Target, an HTH crp-type domain-containing protein from Chloroflexota: MSTTPGWTFITNHGLVLSYIFHNTKSTAREIANYVGVTERTTHKIISDLESAGYIERRKRGRRNIYRVDPTLPLRHHTKQDILVEEVLEALTTKTIDVVRAATEQQLA

Starting antibody Fv: VH: QVQLVQSGAEVKKPGASVKVSCKAFGYTFTDYYIHWVRQAPGQGLEWVGWINPKDGDTNYAQKFQGRVTMTRDTSISTAYMELSRLRSDDTAVYYCARTERFIIEDIIWGQGTMVTVSS VL: DIQMTQSPSSVSASVGDRVTIACRASESIYDYLNWYQQRPGKAPQLLIYAADELQSGVPSRFSGSGSGTDFTLTINSLQPEDFATYYCQQDRTYTWTFGGGTKLEIK

Backbone model:
């Protein structure tokens, strides 16, 4: 069975959100490298998350300091009783590494 | 200059209510949260809750749920904290503080309001 | 609710000393940890946010470290103005919890 190019179990928005929740002081390059996307795509994803109210950021030198709002509901109307914090607590460093490996397959 | 100016000291009897005000200067009042923190004499800091002045949304510490009401009047850039059914152990300095929603950097504190509850 | 345990409750030290103050969270707060200084009769002042980020205008002799549950505030080469009470505070959960405070006294 071959891998299915073009999709992952966790969206790139979810991966970025989880990464900055656990690594609040990051550069766009660090985030892009971890997620397996370009810096341009990373900036777009961060802008999407910020405009939707899921994150705030402050620039500190070459890094940003991120804060994630864990109390917002998920975006899908069927999941509005599930808080972002509940999902992010399930996404540990170990879980992120599994998702990252799937993303690296897609980019390779 | 960004600052928060609080109302003056209050002396109350047990069972009464007190309403402390916190007037904002030098910034857009509705862009920032207002937290309330109290400190009994010789004791540590205790979070009471926050209000979002933009929409009036609040979140109270469980200890104060049912006794505290936080409000604001955006026309005069003022937040209020009302504490009811006062007891002697509510004697404290009550501070307001302005923050961003999630990032604490550049927090601004009011000068504090002493509330004394005595018979 | 997240509990914040601060130690020691007080410490005596001399000008020029290095002091460390510990703060422990009851569960992981990642780097959502802030440190405040409070002088008698004054409102608290932010020293450190995000575990190790120095607030603007705070002297570089102050530093923070740690992540997860265990955090440390360090003051290198104490100055007379540093004798105050220090509080840690978590802000991970949209609510605030303060540690019990550490009073730093002149020896």
């Amino acid at each position: 069975m071959s891998t299915t190019p073009g999709w992952t179990f966790i969206t790139n928005h979810g991966l970025v959100l989880s990464y900055i929740f656990h690594n609040t002081k990051s550069t766009a390059r660090e985030i892009a490298n971890y997620v397996g996307v370009t810096e341009r795509t990373t900036h777009k994803i961060i802008s999407d998350l910020e405009s939707a109210g899921y994150i705030e950021r402050r620039k500190r030198g070459r890094r940003n300091i991120y804060r994630v709002d864990p109390t917002l509901p998920l975006r899908h109307h069927t999941k509005q009783d599930i808080l972002v914090e509940e999902v992010l607590e399930a996404l540990t460093t170990k879980t992120i590494d599994v998702v990252r490996a799937a993303t690296e397959q897609q980019l390779a | 200059q960004v600052q928060l100016v609080q109302s003056g000291a209050e002396v109350k009897k047990p069972g009464a209510s007190v309403k402390v005000s916190c007037k904002a200067f030098g910034y857009t009042f509705t862009d920032y949260y207002i937290h309330w923190v109290r400190q009994a004499p010789g004791q540590g800091l205790e979070w009471v809750g926050w209000i979002n002045p933009k929409d009036g949304d609040t979140n109270y510490a469980q200890k104060f749920q049912g006794r505290v009401t936080m409000t604001r009047d955006t026309s005069i850039s003022t937040a209020y904290m009302e504490l009811s059914r006062l007891r002697s152990d509510d004697t404290a300095v009550y501070y307001c503080a302005r923050t961003e929603r999630f990032i604490i950097e550049d927090i601004i504190w009011g000068q504090g309001t002493m509330v004394t509850v005595s018979s | 609710d997240i509990q914040m345990t601060q130690s020691p409750s007080s410490v005596s030290a001399s000008v020029g000393d290095r002091v460390t103050i510990a703060c422990r969270a009851s569960e992981s707060i990642y780097d959502y940890l802030n440190w405040y200084q409070q002088r008698p009769g004054k409102a608290p002042q932010l020293l450190i946010y995000a575990a190790d980020e120095l607030q603007s205008g705070v002297p570089s002799r102050f530093s923070g470290s740690g992540s997860g549950t265990d955090f440390t505030l360090t003051i290198n080469s104490l100055q007379p103005e540093d004798f105050a009470t220090y509080y840690c505070q978590q802000d991970r959960t949209y609510t605030w919890t303060f540690g019990g405070g550490t009073k730093l006294e002149i020896k």

The site spans target strand residues Glu56, Arg58, Arg60, Ile65 and Arg67, loop residues Thr24, Lys25, Asp69 and Thr71, and helical Phe21. Binder residues are always marked heavy or light, and unmarked ones belong to the target. Numbering runs sequentially along each chain. All structures and outcomes here are computed, and none is measured.

Round 1 combines heavy p.Glu100Leu, light p.Tyr30Asp and light p.Tyr94Arg. Binding-wise, the variant is predicted to be improved. Heavy Glu100 pairs with Arg58 but sits near acidic Glu56, so leucine plausibly relieves a repulsion while heavy Asp106 takes over the salt bridge. Light Asp30 gives up Phe21 and hydrogen-bonds to His22, and light Arg94 trades Asp69 and Thr71 for a salt bridge with Glu85. The credit cannot be divided, and all three substitutions carry forward.

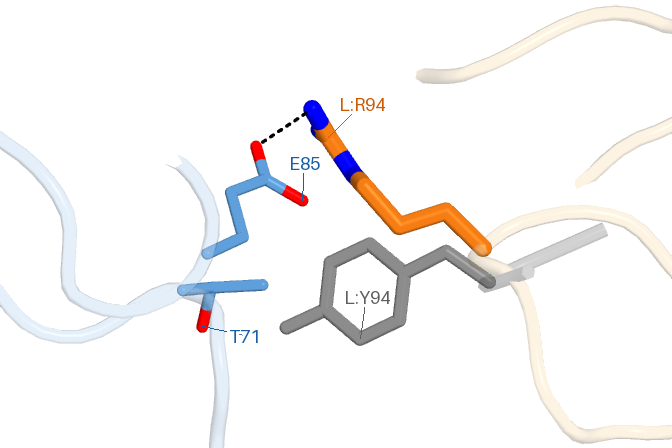
Light p.Tyr94Arg near Thr71 and Glu85, with the old binder laid onto the new pose, the old side chain gray, the new one orange and target residues blue. Here and below, any dashes link polar atoms that lie close in one sampled model; the description keeps to bonds found in a majority of the models.

Round 2 makes heavy p.Phe102Leu in CDR-H3. The predicted affinity exceeds that of the running best. Phenylalanine rests only on Asp69, whereas leucine lies against Ile55, Glu56, Arg67, Val68 and Asp69 and makes a backbone hydrogen bond to Glu56. Heavy Ile103 gains such a bond too. The smaller, branched side chain seems to let the loop settle against the target strand, and it is kept.

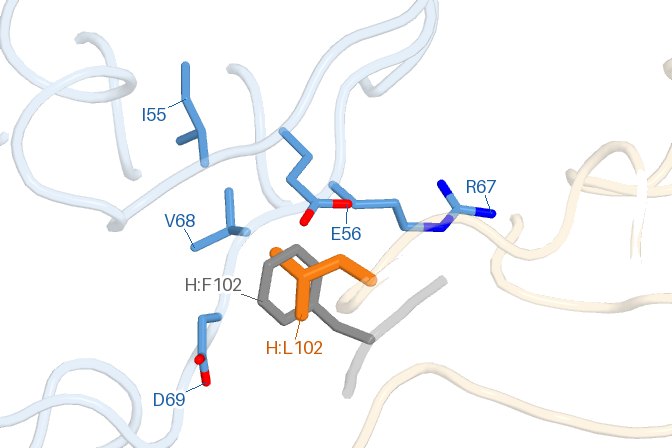
Heavy p.Phe102Leu among Ile55, Glu56, Arg67, Val68 and Asp69.

Round 3 enters light p.Asp30Tyr, p.Glu53Ile and p.Thr93Lys. Predicted verdict: equivalent binder. Light Tyr30 exchanges His22 for Phe21, light Ile53 forfeits a salt bridge with Arg60, and light Lys93 forms one with Glu85. Gains and losses may cancel, or each may be small. None is retained.

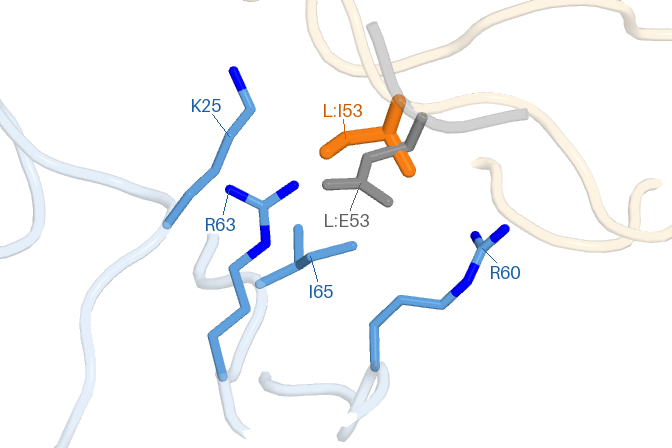
Light p.Glu53Ile beside Lys25, Arg60, Arg63 and Ile65.

Round 4 tries heavy p.Leu102His. In modelled binding, the variant is severely impaired. Histidine touches Thr71 in place of leucine's whole set of neighbours, and heavy positions 102 and 103 both lose their backbone bonds to Glu56. A polar ring appears poorly suited to the niche that leucine fills.

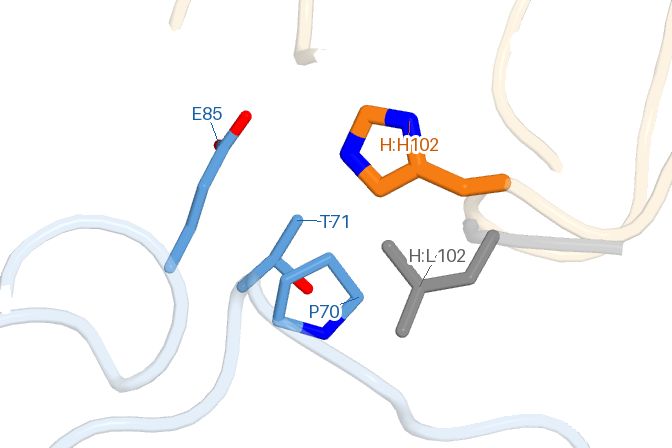
Heavy p.Leu102His near Pro70, Thr71 and Glu85, with the old binder laid onto the new pose.

Round 5 pairs heavy p.Leu100Glu with light p.Arg92Tyr. The expected affinity trails that of the running best by a wide margin. Beforehand, heavy Leu100 grazes Glu56 and Arg58, and light Arg92 leans on Phe21. The variant cannot be placed reliably, so its contacts are unknown. Renewed repulsion from Glu56 is a possible cause, but neither substitution is isolated.

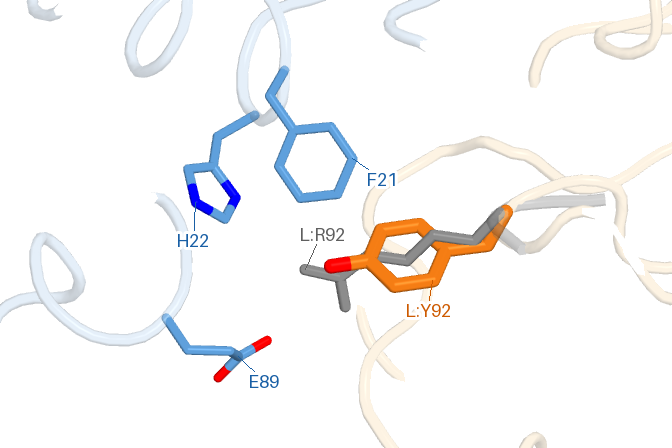
Light p.Arg92Tyr near Phe21, His22 and Glu89, with the variant laid onto the earlier pose.

Round 6 enters light p.Glu53Ile alone, in CDR-L2. Computed verdict: equivalent binder. Isoleucine stays against Lys25 and Ile65 and replaces the Arg60 salt bridge with simple packing, suggesting that the charge here is dispensable. The running best keeps glutamate.

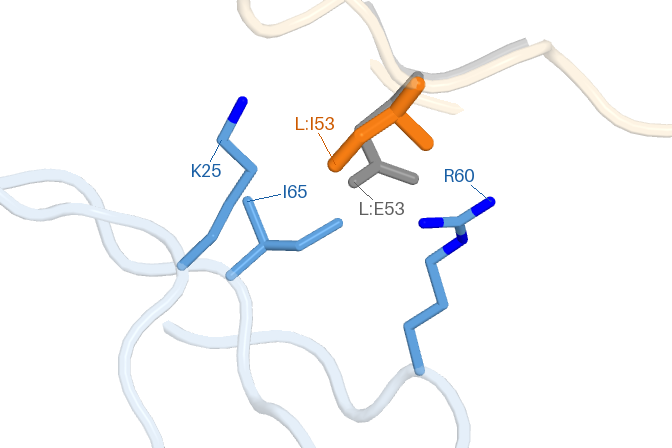
Light p.Glu53Ile with Lys25, Arg60 and Ile65.

Round 7 takes light p.Thr93Lys alone, in CDR-L3. Predicted binding is essentially unchanged. Threonine has no lasting contact, and lysine only brushes Thr71, finding no acidic partner in this pose. It is not kept.

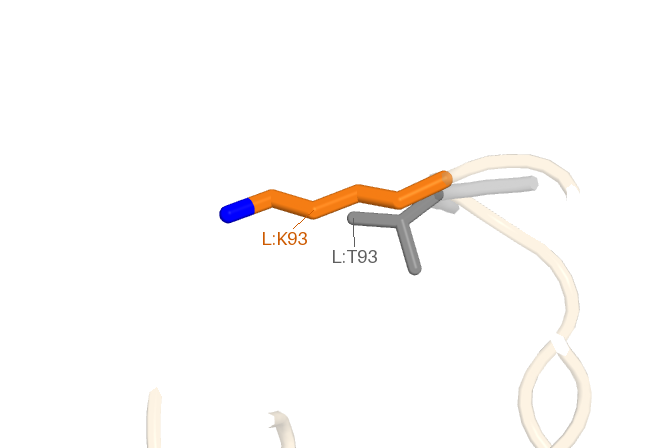
Light p.Thr93Lys, with no target residue close enough to draw.

Round 8 makes light p.Asp31Gln in CDR-L1. The computed affinity trails that of the running best. Aspartate hydrogen-bonds to Thr24 and pairs with both Lys25 and Arg67, while neutral glutamine hardly reaches Thr24 and Lys25. Light Asp91 picks up Arg67, apparently without making up for the charge lost beside this basic patch.

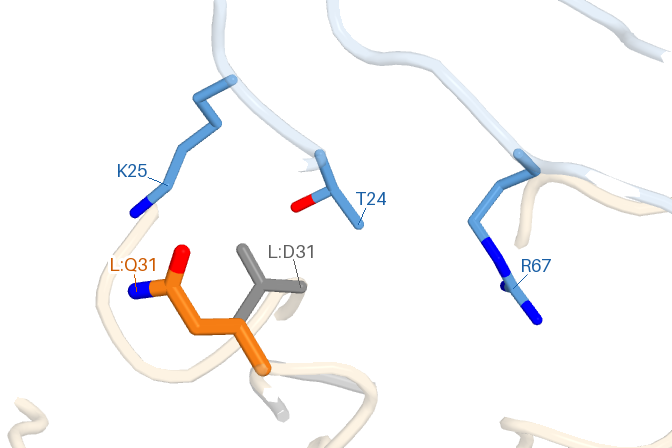
Light p.Asp31Gln beside Thr24, Lys25 and Arg67.

Round 9 enters heavy p.Glu105Ser with light p.Arg92Asn. Predicted verdict: impaired binder. Heavy Ser105 reduces a salt bridge with Arg58 to a hydrogen bond, although heavy Asp106 now pairs with that arginine. The shorter light Asn92 nearly loses touch with Phe21. Either loss could account for the decline.

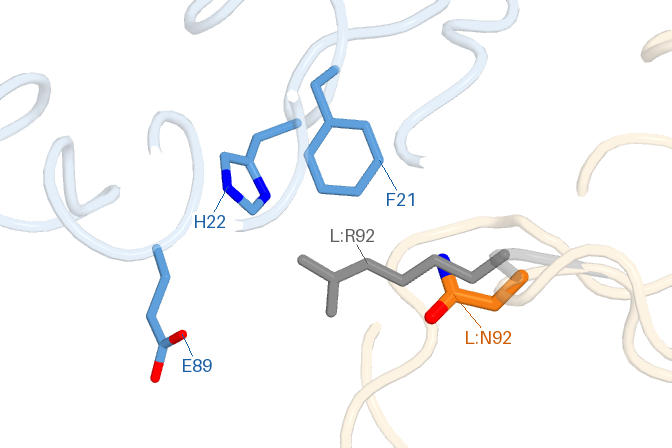
Light p.Arg92Asn near Phe21, His22 and Glu89.

Round 10 combines heavy p.Arg101His with the framework substitution light p.Tyr49Trp. Binding-wise, the variant is modelled as about unchanged. Heavy Arg101 forms salt bridges with Glu56 and Asp69 and bonds to the Gly53 backbone, whereas histidine engages only Asp69. Light Trp49 stays on Ile65 and swaps a hydrogen bond to Arg60 for contact with Arg58. Neither is carried forward.

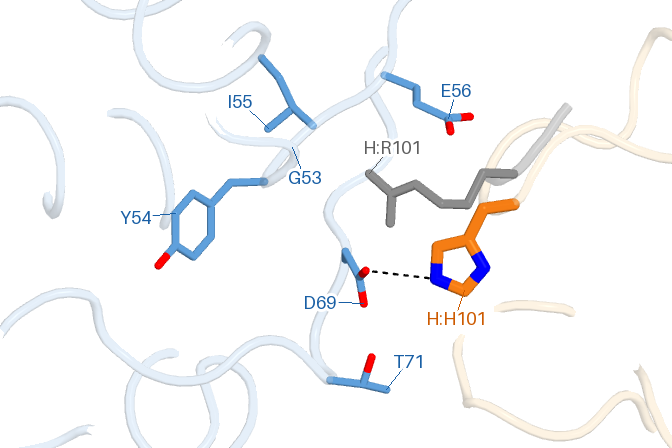
Heavy p.Arg101His near Gly53, Glu56 and Asp69.

Round 11 joins heavy p.Leu100Phe and p.Arg101Gly. The predicted affinity falls far below that of the running best. No trustworthy pose emerges to explain this. Glycine removes the side chain that holds Gly53, Glu56 and Asp69 and may loosen CDR-H3, while phenylalanine may crowd a spot where leucine makes only faint contact.

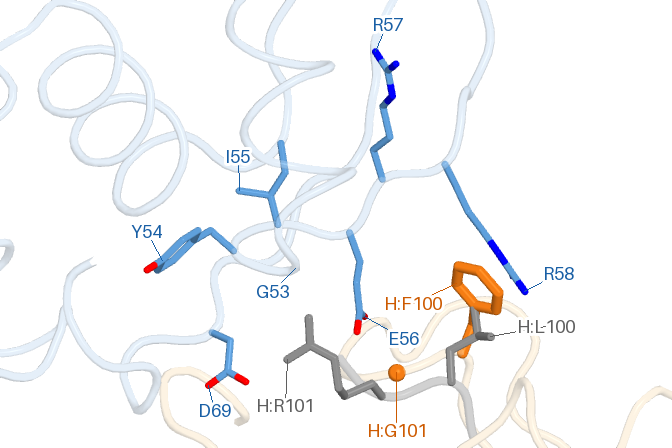
Heavy p.Arg101Gly and p.Leu100Phe near Gly53, Glu56, Arg58 and Asp69.

Round 12 enters heavy p.Arg101His alone. Modelled verdict: greatly impaired binder. Arginine's network shrinks to a hydrogen bond with Glu56, heavy Leu102 leaves Ile55, and light Arg94 loses a salt bridge with Asp69. Length and positive charge probably help anchor the loop. The contrast with round 10 suggests that light Trp49 compensates there.

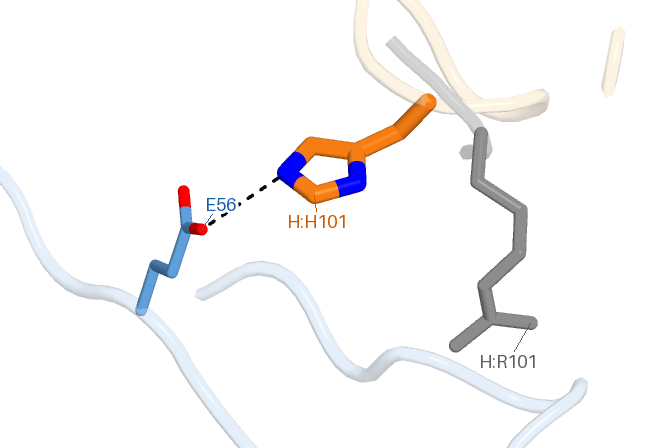
Heavy p.Arg101His beside Glu56, with the old binder laid onto the new pose.

Round 13 combines light p.Ala50Phe, p.Leu54Tyr and p.Arg92Tyr. Binding is predicted to be impaired. Light Phe50 adds packing against Thr24, Lys25, Ile65 and Arg67, and light Tyr92 stays on Phe21. However, light Tyr54 loses a backbone bond to Arg60, and Arg67 switches its salt bridge from light Asp31 to light Asp91. Added bulk in CDR-L2 may displace more useful contacts than it creates.

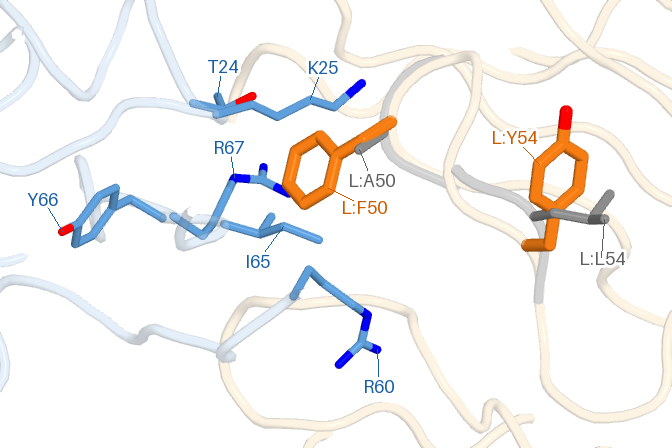
Light p.Ala50Phe and p.Leu54Tyr near Thr24, Lys25, Arg60, Ile65 and Arg67.

Round 14 pairs light p.Asp30Tyr with light p.Arg92Tyr. The expected affinity exceeds that of the running best, which dates from round 2. Light position 30 moves from His22 to Phe21, and light position 92 from Phe21 to Pro70 and Glu85. Neither tyrosine accompanies a gain in its earlier combinations, so the rings may cooperate in covering this surface, though other substitutions cloud those comparisons. Both carry forward.

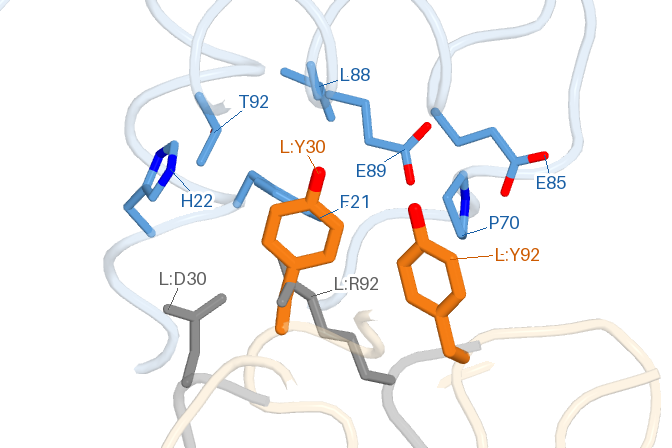
Light p.Arg92Tyr and p.Asp30Tyr near Phe21, His22, Pro70 and Glu85.

Round 15 enters heavy p.Ile103Pro with light p.Tyr30Ser and p.Asp31Asn. Computed verdict: severely impaired binder. Heavy Pro103, which lacks an amide hydrogen, loses the backbone bond to Glu56 and isoleucine's packing along the strands, making only a backbone bond to Arg67. Light Asn31 gives up the Arg67 salt bridge, while light Ser30 still meets Phe21. Proline is a likely contributor, but the blame cannot be apportioned.

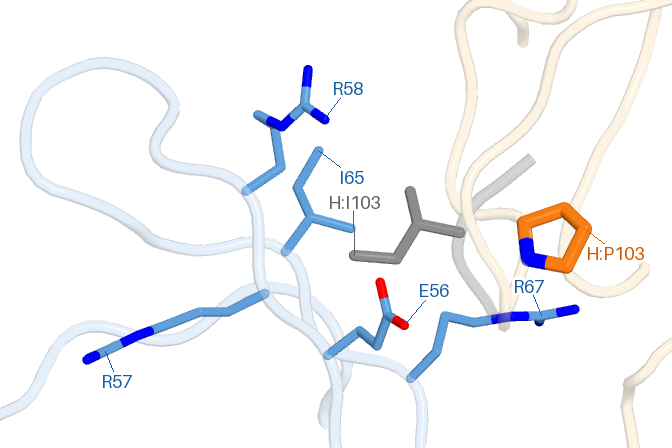
Heavy p.Ile103Pro among Glu56, Arg57, Arg58, Ile65 and Arg67.

Round 16 applies light p.Thr93Lys to the round 14 design. Binding-wise, the prediction is an improved variant. Where threonine skims Thr71, lysine rests on it and forms a salt bridge with Glu85, and light Arg94 gains packing against Asp69. Since the same substitution is neutral in round 7, the two tyrosines plausibly position CDR-L3 to make use of the charge. Lysine is kept.

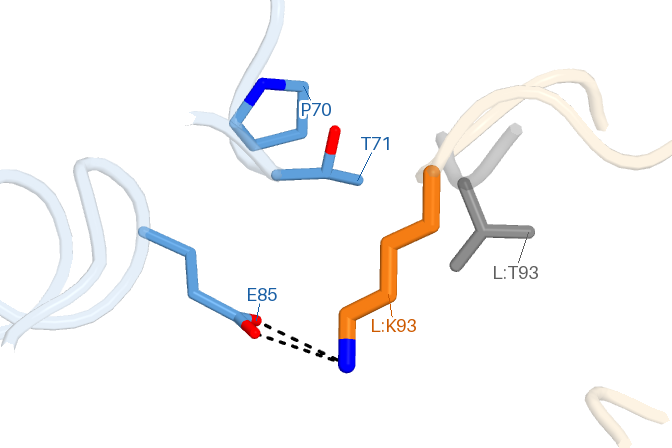
Light p.Thr93Lys with Pro70, Thr71 and Glu85.

Round 17 combines light p.Tyr32Ser and p.Lys93Ile. The modelled affinity lags far behind that of the running best. Light Tyr32 lies against Phe21 and Arg67 and bonds to the Val68 backbone, whereas serine scarcely reaches Arg67. Light Ile93 cannot pair with Glu85. The lost ring and the lost charge may both matter.

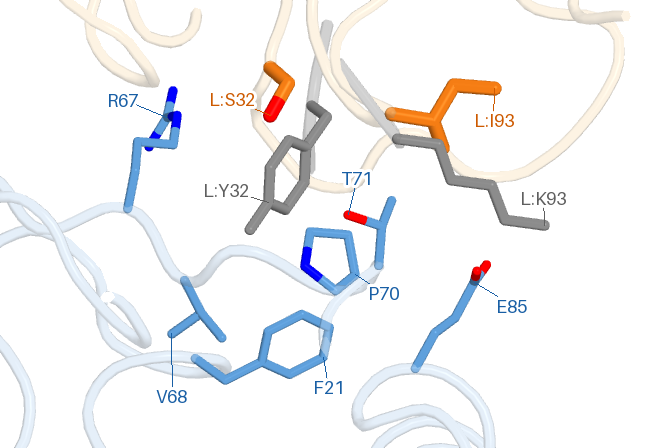
Light p.Tyr32Ser and p.Lys93Ile near Phe21, Arg67, Val68, Thr71 and Glu85.

Round 18 enters heavy p.Leu102His on the round 16 design. Predicted verdict: greatly impaired binder. This time histidine keeps the backbone bond to Glu56 and touches Arg67 and Asp69, but it still lacks leucine's contacts with Ile55 and Val68. That points to nonpolar fit mattering here beyond the backbone bond.

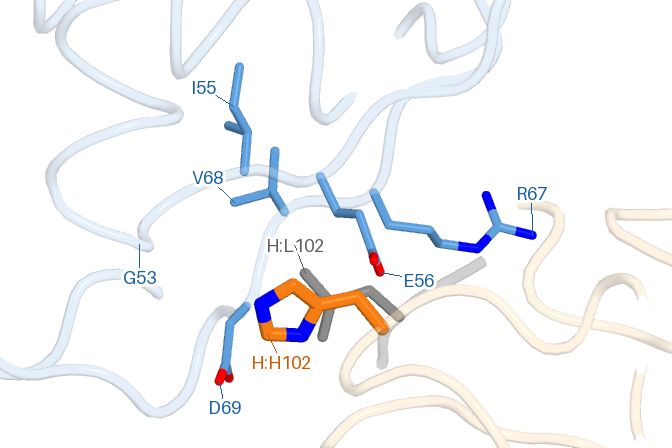
Heavy p.Leu102His among Ile55, Glu56, Arg67, Val68 and Asp69.

The overall best is the round 16 design: VH: QVQLVQSGAEVKKPGASVKVSCKAFGYTFTDYYIHWVRQAPGQGLEWVGWINPKDGDTNYAQKFQGRVTMTRDTSISTAYMELSRLRSDDTAVYYCARTLRLIIEDIIWGQGTMVTVSS VL: DIQMTQSPSSVSASVGDRVTIACRASESIYDYLNWYQQRPGKAPQLLIYAADELQSGVPSRFSGSGSGTDFTLTINSLQPEDFATYYCQQDYKRTWTFGGGTKLEIK

It differs from the start by heavy p.Glu100Leu and p.Phe102Leu and by light p.Arg92Tyr, p.Thr93Lys and p.Tyr94Arg, with light position 30 back at tyrosine. It is predicted to bind far better than the start, with a confidently modelled interface.

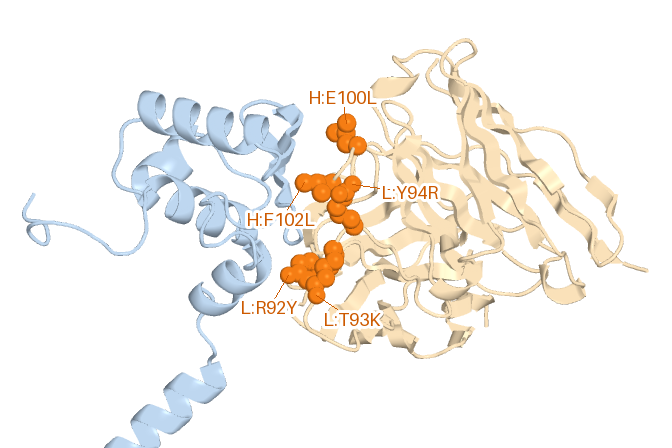
The final complex, with the target pale blue, the binder pale orange and side chains that differ from the start as orange spheres.

The predictions favor a CDR-H3 whose backbone bonds to Glu56, with a long cation at heavy 101 reaching Asp69 and branched nonpolar side chains at heavy 102 and 103. An uncharged leucine appears to suit heavy 100, beside Glu56. Acids belong opposite the target's basic residues, with light Asp31 at Arg67 and heavy Glu105 at Arg58 and Arg60, although light 53 tolerates isoleucine. Tyrosines at light 30, 32 and 92 cover the surface around Phe21 and Pro70, and in that setting light Lys93 and light Arg94 pair with Glu85 and Asp69.

Single substitutions argue against rings at heavy 102, especially histidine, against histidine alone at heavy 101, and against glutamine at light 31. Less certainly, because they come in combinations, the predictions also disfavor glutamate at heavy 100, glycine at heavy 101, proline at heavy 103, serine at light 32 and extra aromatic bulk in CDR-L2.